# Designing a minibinder for a CatB-related O-acetyltransferase

The target is a CatB-related O-acetyltransferase from Acetobacteraceae, possibly a single domain of the full protein. The binding site lies toward its N-terminus, on short strands and the loops between them, with a helix alongside.

Target sequence: MSRFSIGKYCSIAGGVIISLGNHRTDTFTTYPFKSLKSEWKNIPDNINDHSTKGDVCIGNDVWIGSGAFIGSGVSIGDGAVIGAKAVVVKDVPAYGIAVGNPARVARSRFDQNTIERLLNIRWWELPHDSVESIIPALMSKNSSIILDEFERIRSEIDLLHSNVDAK

Starting minibinder, 80 residues: MSSQTITFKLKNGQVLSITVEAESPHEDIPLKLKANDDGFFNTGGEKITLTIEPSPDDPDELIITLDVDGDIQIYRLQVR

The predicted pose of the binder on its target:
Amino acid sequence: MSRFSIGKYCSIAGGVIISLGNHRTDTFTTYPFKSLKSEWKNIPDNINDHSTKGDVCIGNDVWIGSGAFIGSGVSIGDGAVIGAKAVVVKDVPAYGIAVGNPARVARSRFDQNTIERLLNIRWWELPHDSVESIIPALMSKNSSIILDEFERIRSEIDLLHSNVDAK
Amino acid sequence: MSSQTITFKLKNGQVLSITVEAESPHEDIPLKLKANDDGFFNTGGEKITLTIEPSPDDPDELIITLDVDGDIQIYRLQVR
């Protein structure tokens, strides 16, 4: 079983490829004899001709540029940006900007304290109407005043859910 | 090589288009997912999960389950 997931408010440009596995390179051949078993006899039962590094998980608020490649087992953190034609074969941290082939994290969108606050706020989990009400703030540049507002709104919504459950 | 194009209309009005390309139906064998070359798509307020697994009834068939916030579509891909 192979799984691919992508979270909320992501933007994926055209030509993006996500690979869930590869031919093996640790055996004497890369040729997929087992996958072609209709042509071949004497295929071992317990040896596979492919391997995977696992599922591919893309977080929330991720932008993946045109023609990027995402390898098996890669996790792309919330708020990350993948440059056009990047070849991503390692995890990208939340709010990291990864570019190139092989892709490397060139920088982060924000400082670490801001990233930690945004990951606690998790604005993408808010109900539709709540997200809509904060669009002007979401489209604003980084500001501690706006982050304080996000945290206040998150807390208010959490309290509403807690009070409903207390009934 | 076999392929299946999956299309699904999201609540934001966009059409999700993903091409699943498979060389083999075996569980350890990689599958390539390919976003539409012509399109840019946005997930909006919906999480998308694609699960690919061998059919219990046919060892050369893959079952592809698309889950969009609990709205499930199932596709079957015969891998030659």

Every structure and outcome here is a model's prediction, and none has been measured. Each variant is compared with the parent sequence, the best design so far, and a swap is carried forward only if it improves on that parent.

## T49I

Thr49, on the binder's fourth strand, rests against target Arg3 and Ser5. With T49I, the predicted interaction is undisturbed. Isoleucine keeps only the Arg3 contact, suggesting that touching Ser5 is optional.

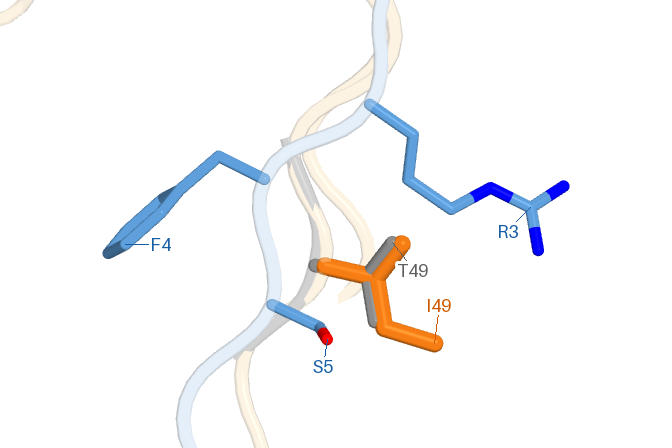
T49I near target Arg3, Phe4 and Ser5, with the old side chain gray, the new one orange and target residues blue. Only one of the repeated predictions is pictured each time, with dashes for its possible hydrogen bonds; some don't hold up in repeat predictions, and the text doesn't count them.

## I29F

Binder loop residue Ile29 has no steady target contact. After I29F, the binder is predicted to hold on about as tightly as its parent. Phe29 meets target Leu20 and forms a backbone hydrogen bond with it, but these additions bring no clear benefit.

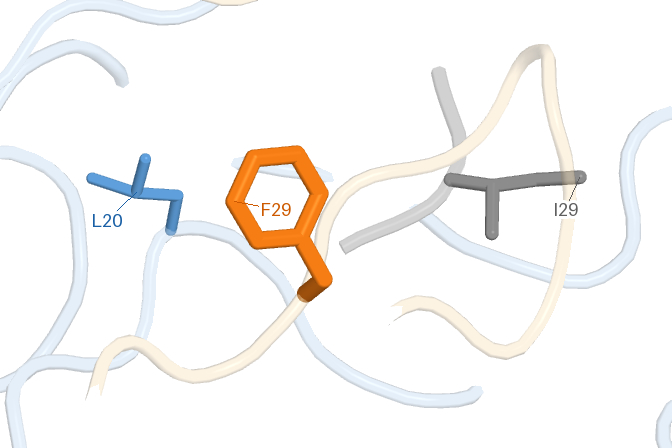
I29F near target Leu20, with the old binder overlaid on the new pose.

## K34F

Lys34, on the binder's third strand, grazes target Val16 and Ile17. Per the model, K34F probably leaves recognition intact. The ring only brushes Val16, so it likely buries little surface.

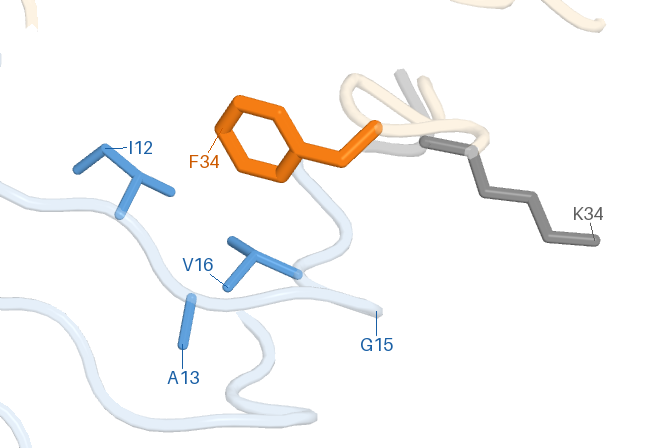
K34F near target Ile12, Ala13 and Val16, with the old binder overlaid on the new pose.

## E46S

Binder loop residue Glu46 lightly touches target Gly7 and Lys8. In this binder, E46S boosts predicted binding and joins the parent sequence. Serine skims the same residues plus Ile6, which does not explain the gain. A small, uncharged side chain may simply suit this loop better.

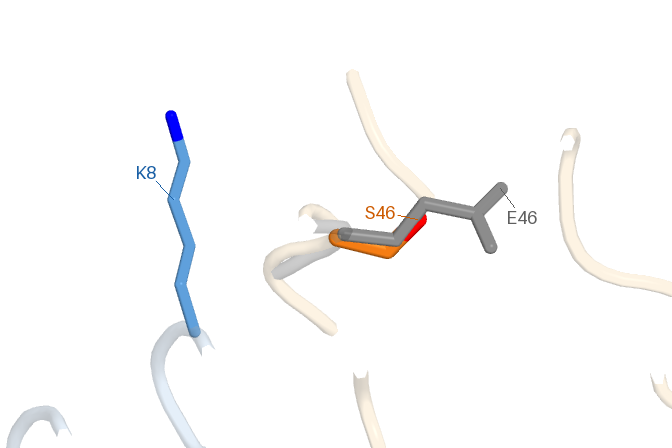
E46S near target Lys8.

## D60N

Binder loop residue Asp60 forms a salt bridge with target Lys37. Against the target, the D60N variant is predicted to perform on par with its parent. Neutral asparagine loses the bridge, which may be worth little because water competes for such charges.

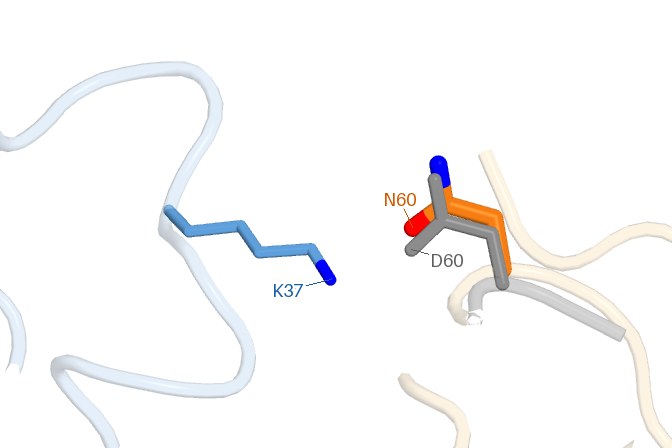
D60N near target Lys37.

## I48Q

Ile48, on the binder's fourth strand, lies against target Ile6 and shares a backbone hydrogen bond with it. Think of I48Q as a large downgrade to predicted binding. Glutamine retains both contacts, so the likely problem is chemical: a polar amide replaces a branched hydrocarbon that suits both the strand and its greasy neighbor.

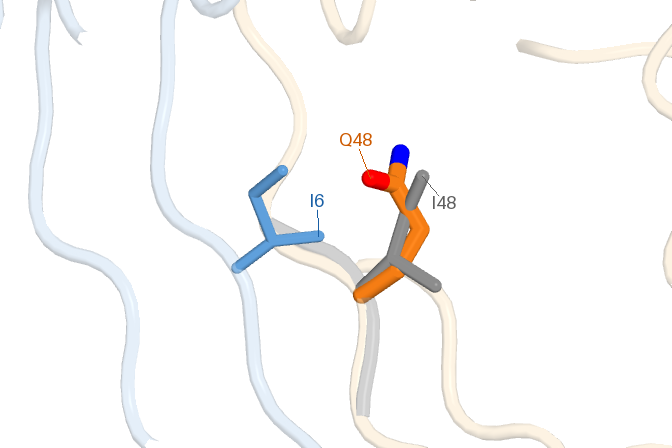
I48Q near target Ile6.

## K32Y

Lys32, on the binder's third strand, just reaches target Val16. Due to K32Y, the modelled interaction is undermined. Tyrosine settles against target Ile17 and Ser19, so lack of contact does not explain the loss. Its rigid ring may be harder to accommodate than a flexible, charged chain.

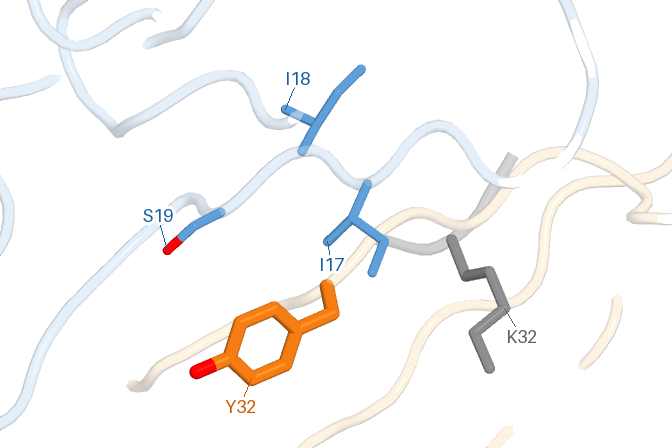
K32Y near target Ile17, Ile18 and Ser19, with the old binder overlaid on the new pose.

## P30K

In the current parent, Pro30 of the third strand sits loosely beside target Ile17, Ile18 and Ser19. After P30K, the binder is predicted to hold on more tightly, and the swap joins E46S in the parent sequence.

Lys30 leans on target Ile17. Nearby, binder Glu27 gains a hydrogen bond to target His50, and binder Ile29 now presses against target Leu20. Proline restricts the backbone and lacks an amide hydrogen, so removing it may let this whole stretch fit better.

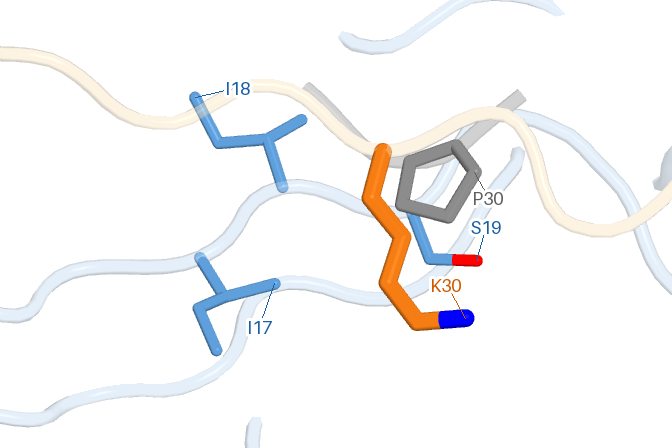
P30K near target Ile17, Ile18 and Ser19.

## T43R

Binder loop residue Thr43 touches target Ile6 and hydrogen-bonds to the backbone of Gly7, Tyr9 and Cys10. Per the model, T43R probably impairs recognition severely. Arginine keeps only a faint contact with Cys10, and binder Asn42 trades its bond to target Ser11 for one to Gly7. The long side chain likely cannot fit where threonine's hydroxyl meets the target backbone.

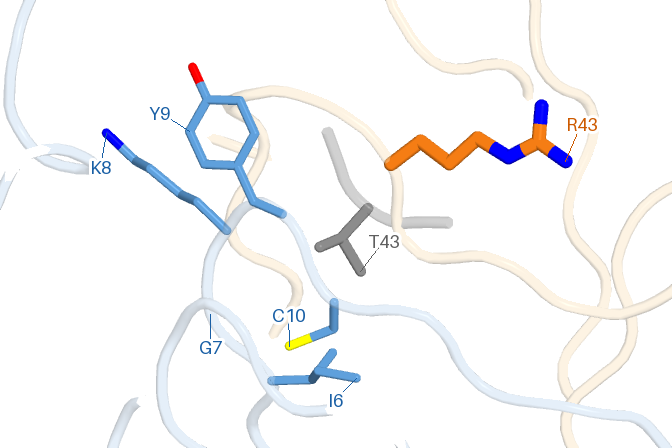
T43R near target Ile6 through Cys10.

## E53I

Glu53, on the binder's fourth strand, rests on target Met1. In this binder, E53I does not appreciably alter predicted binding. Isoleucine touches Met1 too, suggesting that this contact needs no charge.

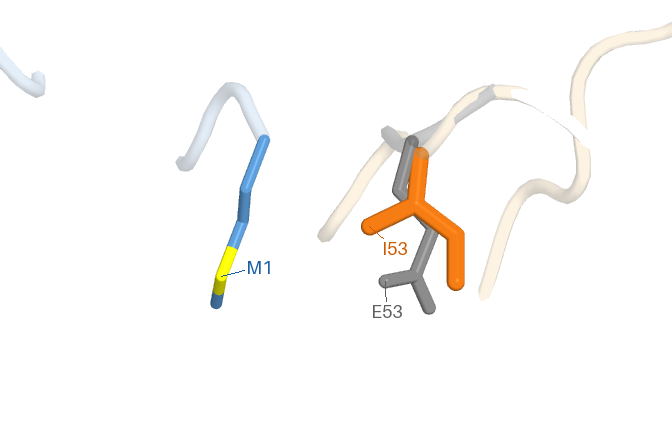
E53I near target Met1.

## I29N

Binder Ile29 now has both packing and a backbone hydrogen bond with target Leu20. The I29N variant is expected to perform on par with the parent sequence. Asparagine loses the packing but keeps the bond. Together with I29F, this suggests that side-chain identity matters little here.

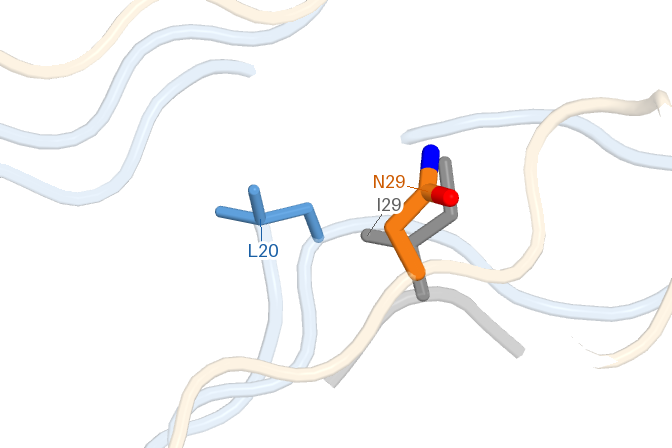
I29N near target Leu20.

## F41L

Binder loop residue Phe41 sits against target Ile12, and their backbones share a hydrogen bond. Think of F41L as a downgrade to predicted binding. Leucine preserves both contacts, though binder Glu27 loses its bond to target His50. The smaller side chain may fill the space beside Ile12 less completely.

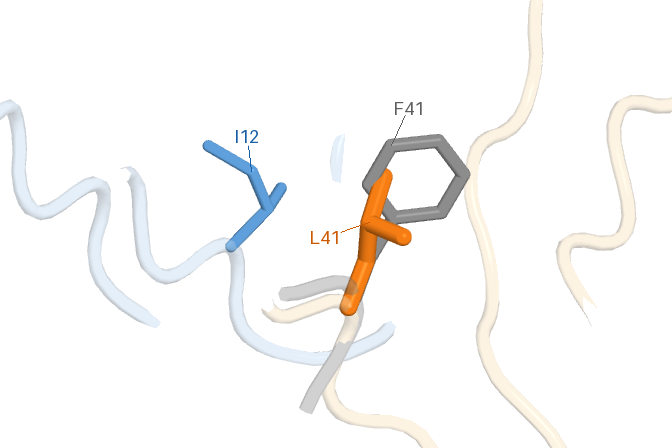
F41L near target Ile12.

## E27F

Binder loop residue Glu27 touches target His23, Pro32 and His50 and hydrogen-bonds to Ser35 and His50. With E27F, the computed interaction is undisturbed. The ring loses the hydrogen bonds but contacts all those residues plus Asn22, so broader packing may compensate.

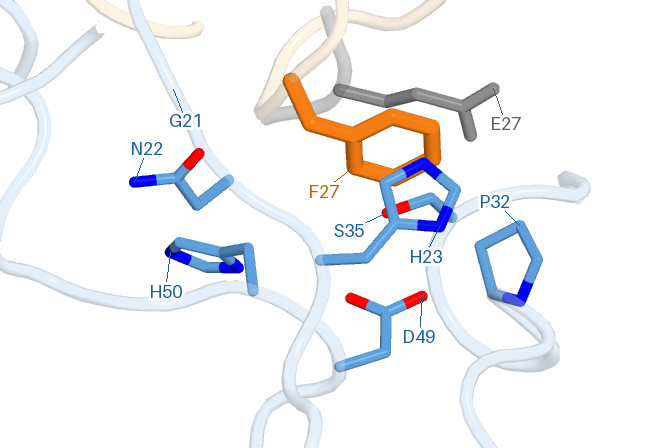
E27F near target Asn22, His23, Pro32, Ser35 and His50.

## F40L

Binder loop residue Phe40 covers target Ser11, Ile12 and Ala13. After F40L, the modelled binder holds on about as tightly as its parent. Leucine still reaches Ile12 and Ala13, which appears to be enough.

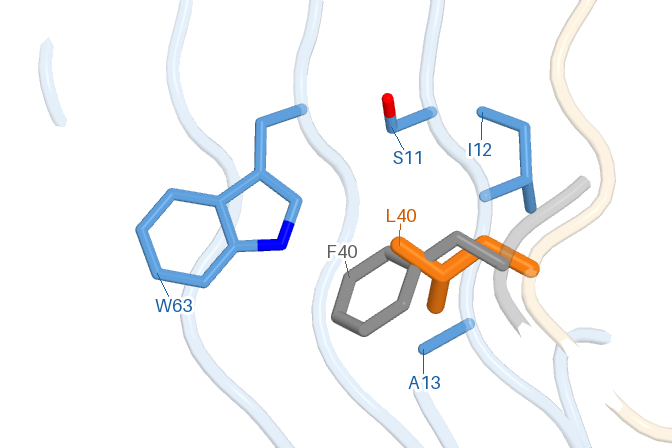
F40L near target Ser11, Ile12, Ala13 and Trp63.

## K32R

Binder Lys32 now lies along target Ile17. Per the model, K32R probably leaves recognition intact. Arginine maintains that contact and, unlike tyrosine, remains flexible and positively charged, which may explain why it is tolerated.

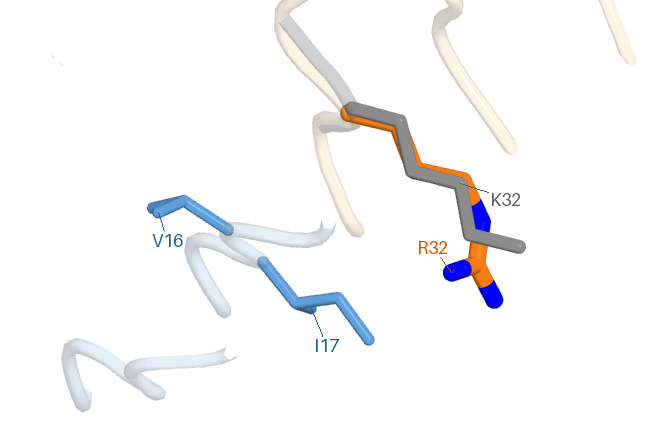
K32R near target Val16 and Ile17.

## T49S

Binder Thr49 still touches target Arg3 and Ser5. In this binder, T49S leaves predicted binding essentially unaltered. Serine keeps only Ser5, whereas isoleucine kept only Arg3, so neither contact seems essential by itself.

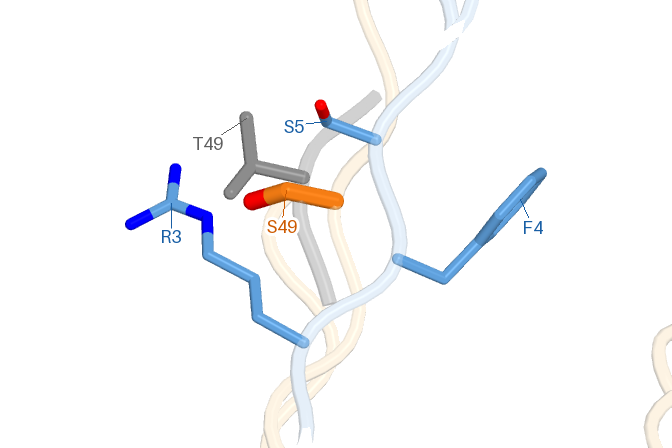
T49S near target Arg3, Phe4 and Ser5.

## F40M

This swap returns to binder Phe40, which spans target Ser11, Ile12 and Ala13. The F40M variant performs on par with its parent in the model. Methionine covers the same stretch and, like leucine, suggests that no aromatic ring is needed.

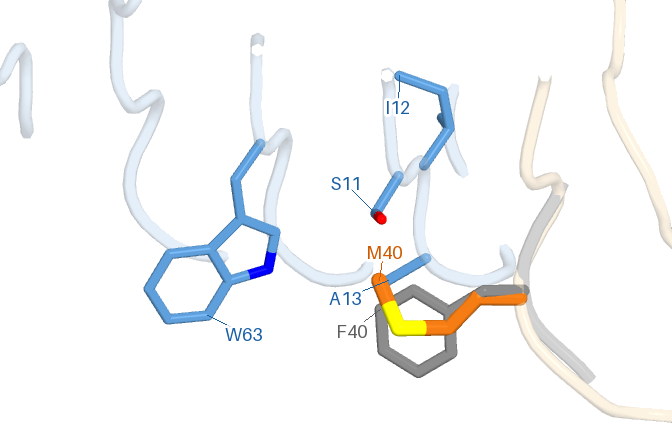
F40M near target Ser11, Ile12, Ala13 and Trp63.

## N42E

Binder loop residue Asn42 hydrogen-bonds to target Ser11. Think of N42E as neutral for predicted binding. Glutamate stays against Ser11 without the bond. That bond may be minor, or offset by a new one from the backbone of binder His26 to target His50.

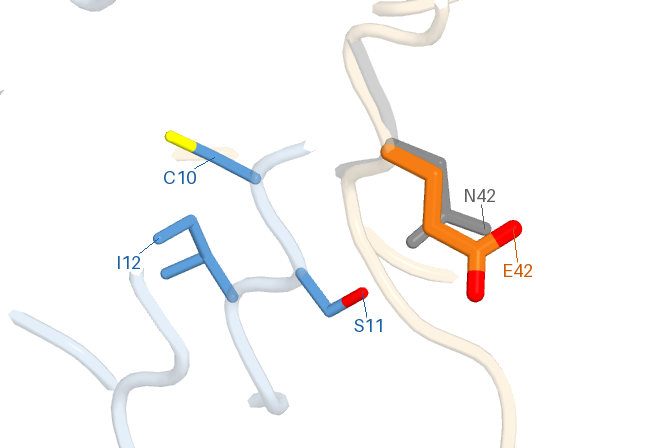
N42E near target Cys10, Ser11 and Ile12.

## The final design

The best design is E46S+P30K. It is predicted to bind far better than the start, and the model is confident in its interface.

Final sequence: MSSQTITFKLKNGQVLSITVEAESPHEDIKLKLKANDDGFFNTGGSKITLTIEPSPDDPDELIITLDVDGDIQIYRLQVR

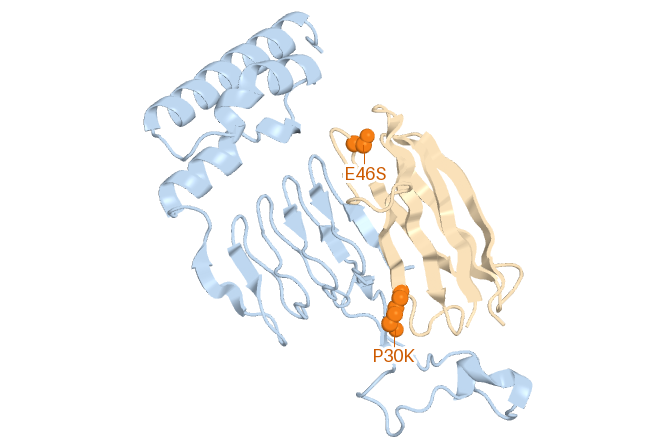
The final complex, with the target pale blue, the binder pale orange and the E46S+P30K side chains as orange spheres.

## What this target wants

The predictions favor a binder that pairs with the target's backbone and lays hydrophobic side chains beside those bonds. Binder Ile48, Leu50 and Ile52 pair with target Ile6, Phe4 and Ser2, while binder Leu31 and Leu33 cover target Phe4 and Ile18. Of these binder positions, only 48 was varied.

The clearest predicted preferences in the binder are for a hydrophobic side chain at 48, a compact hydrogen-bonding threonine at 43, and phenylalanine over leucine at 41. The model also favors serine over glutamate at 46, lysine over proline at 30, and a flexible, positive residue at 32. Position 40 accepts several hydrophobic side chains, and 27, 29, 34, 42, 49, 53 and 60 tolerate the swaps tried.

The predictions argue most strongly against a polar residue at 48 or a long, charged one at 43, and also against shrinking 41 or putting an aromatic ring at 32.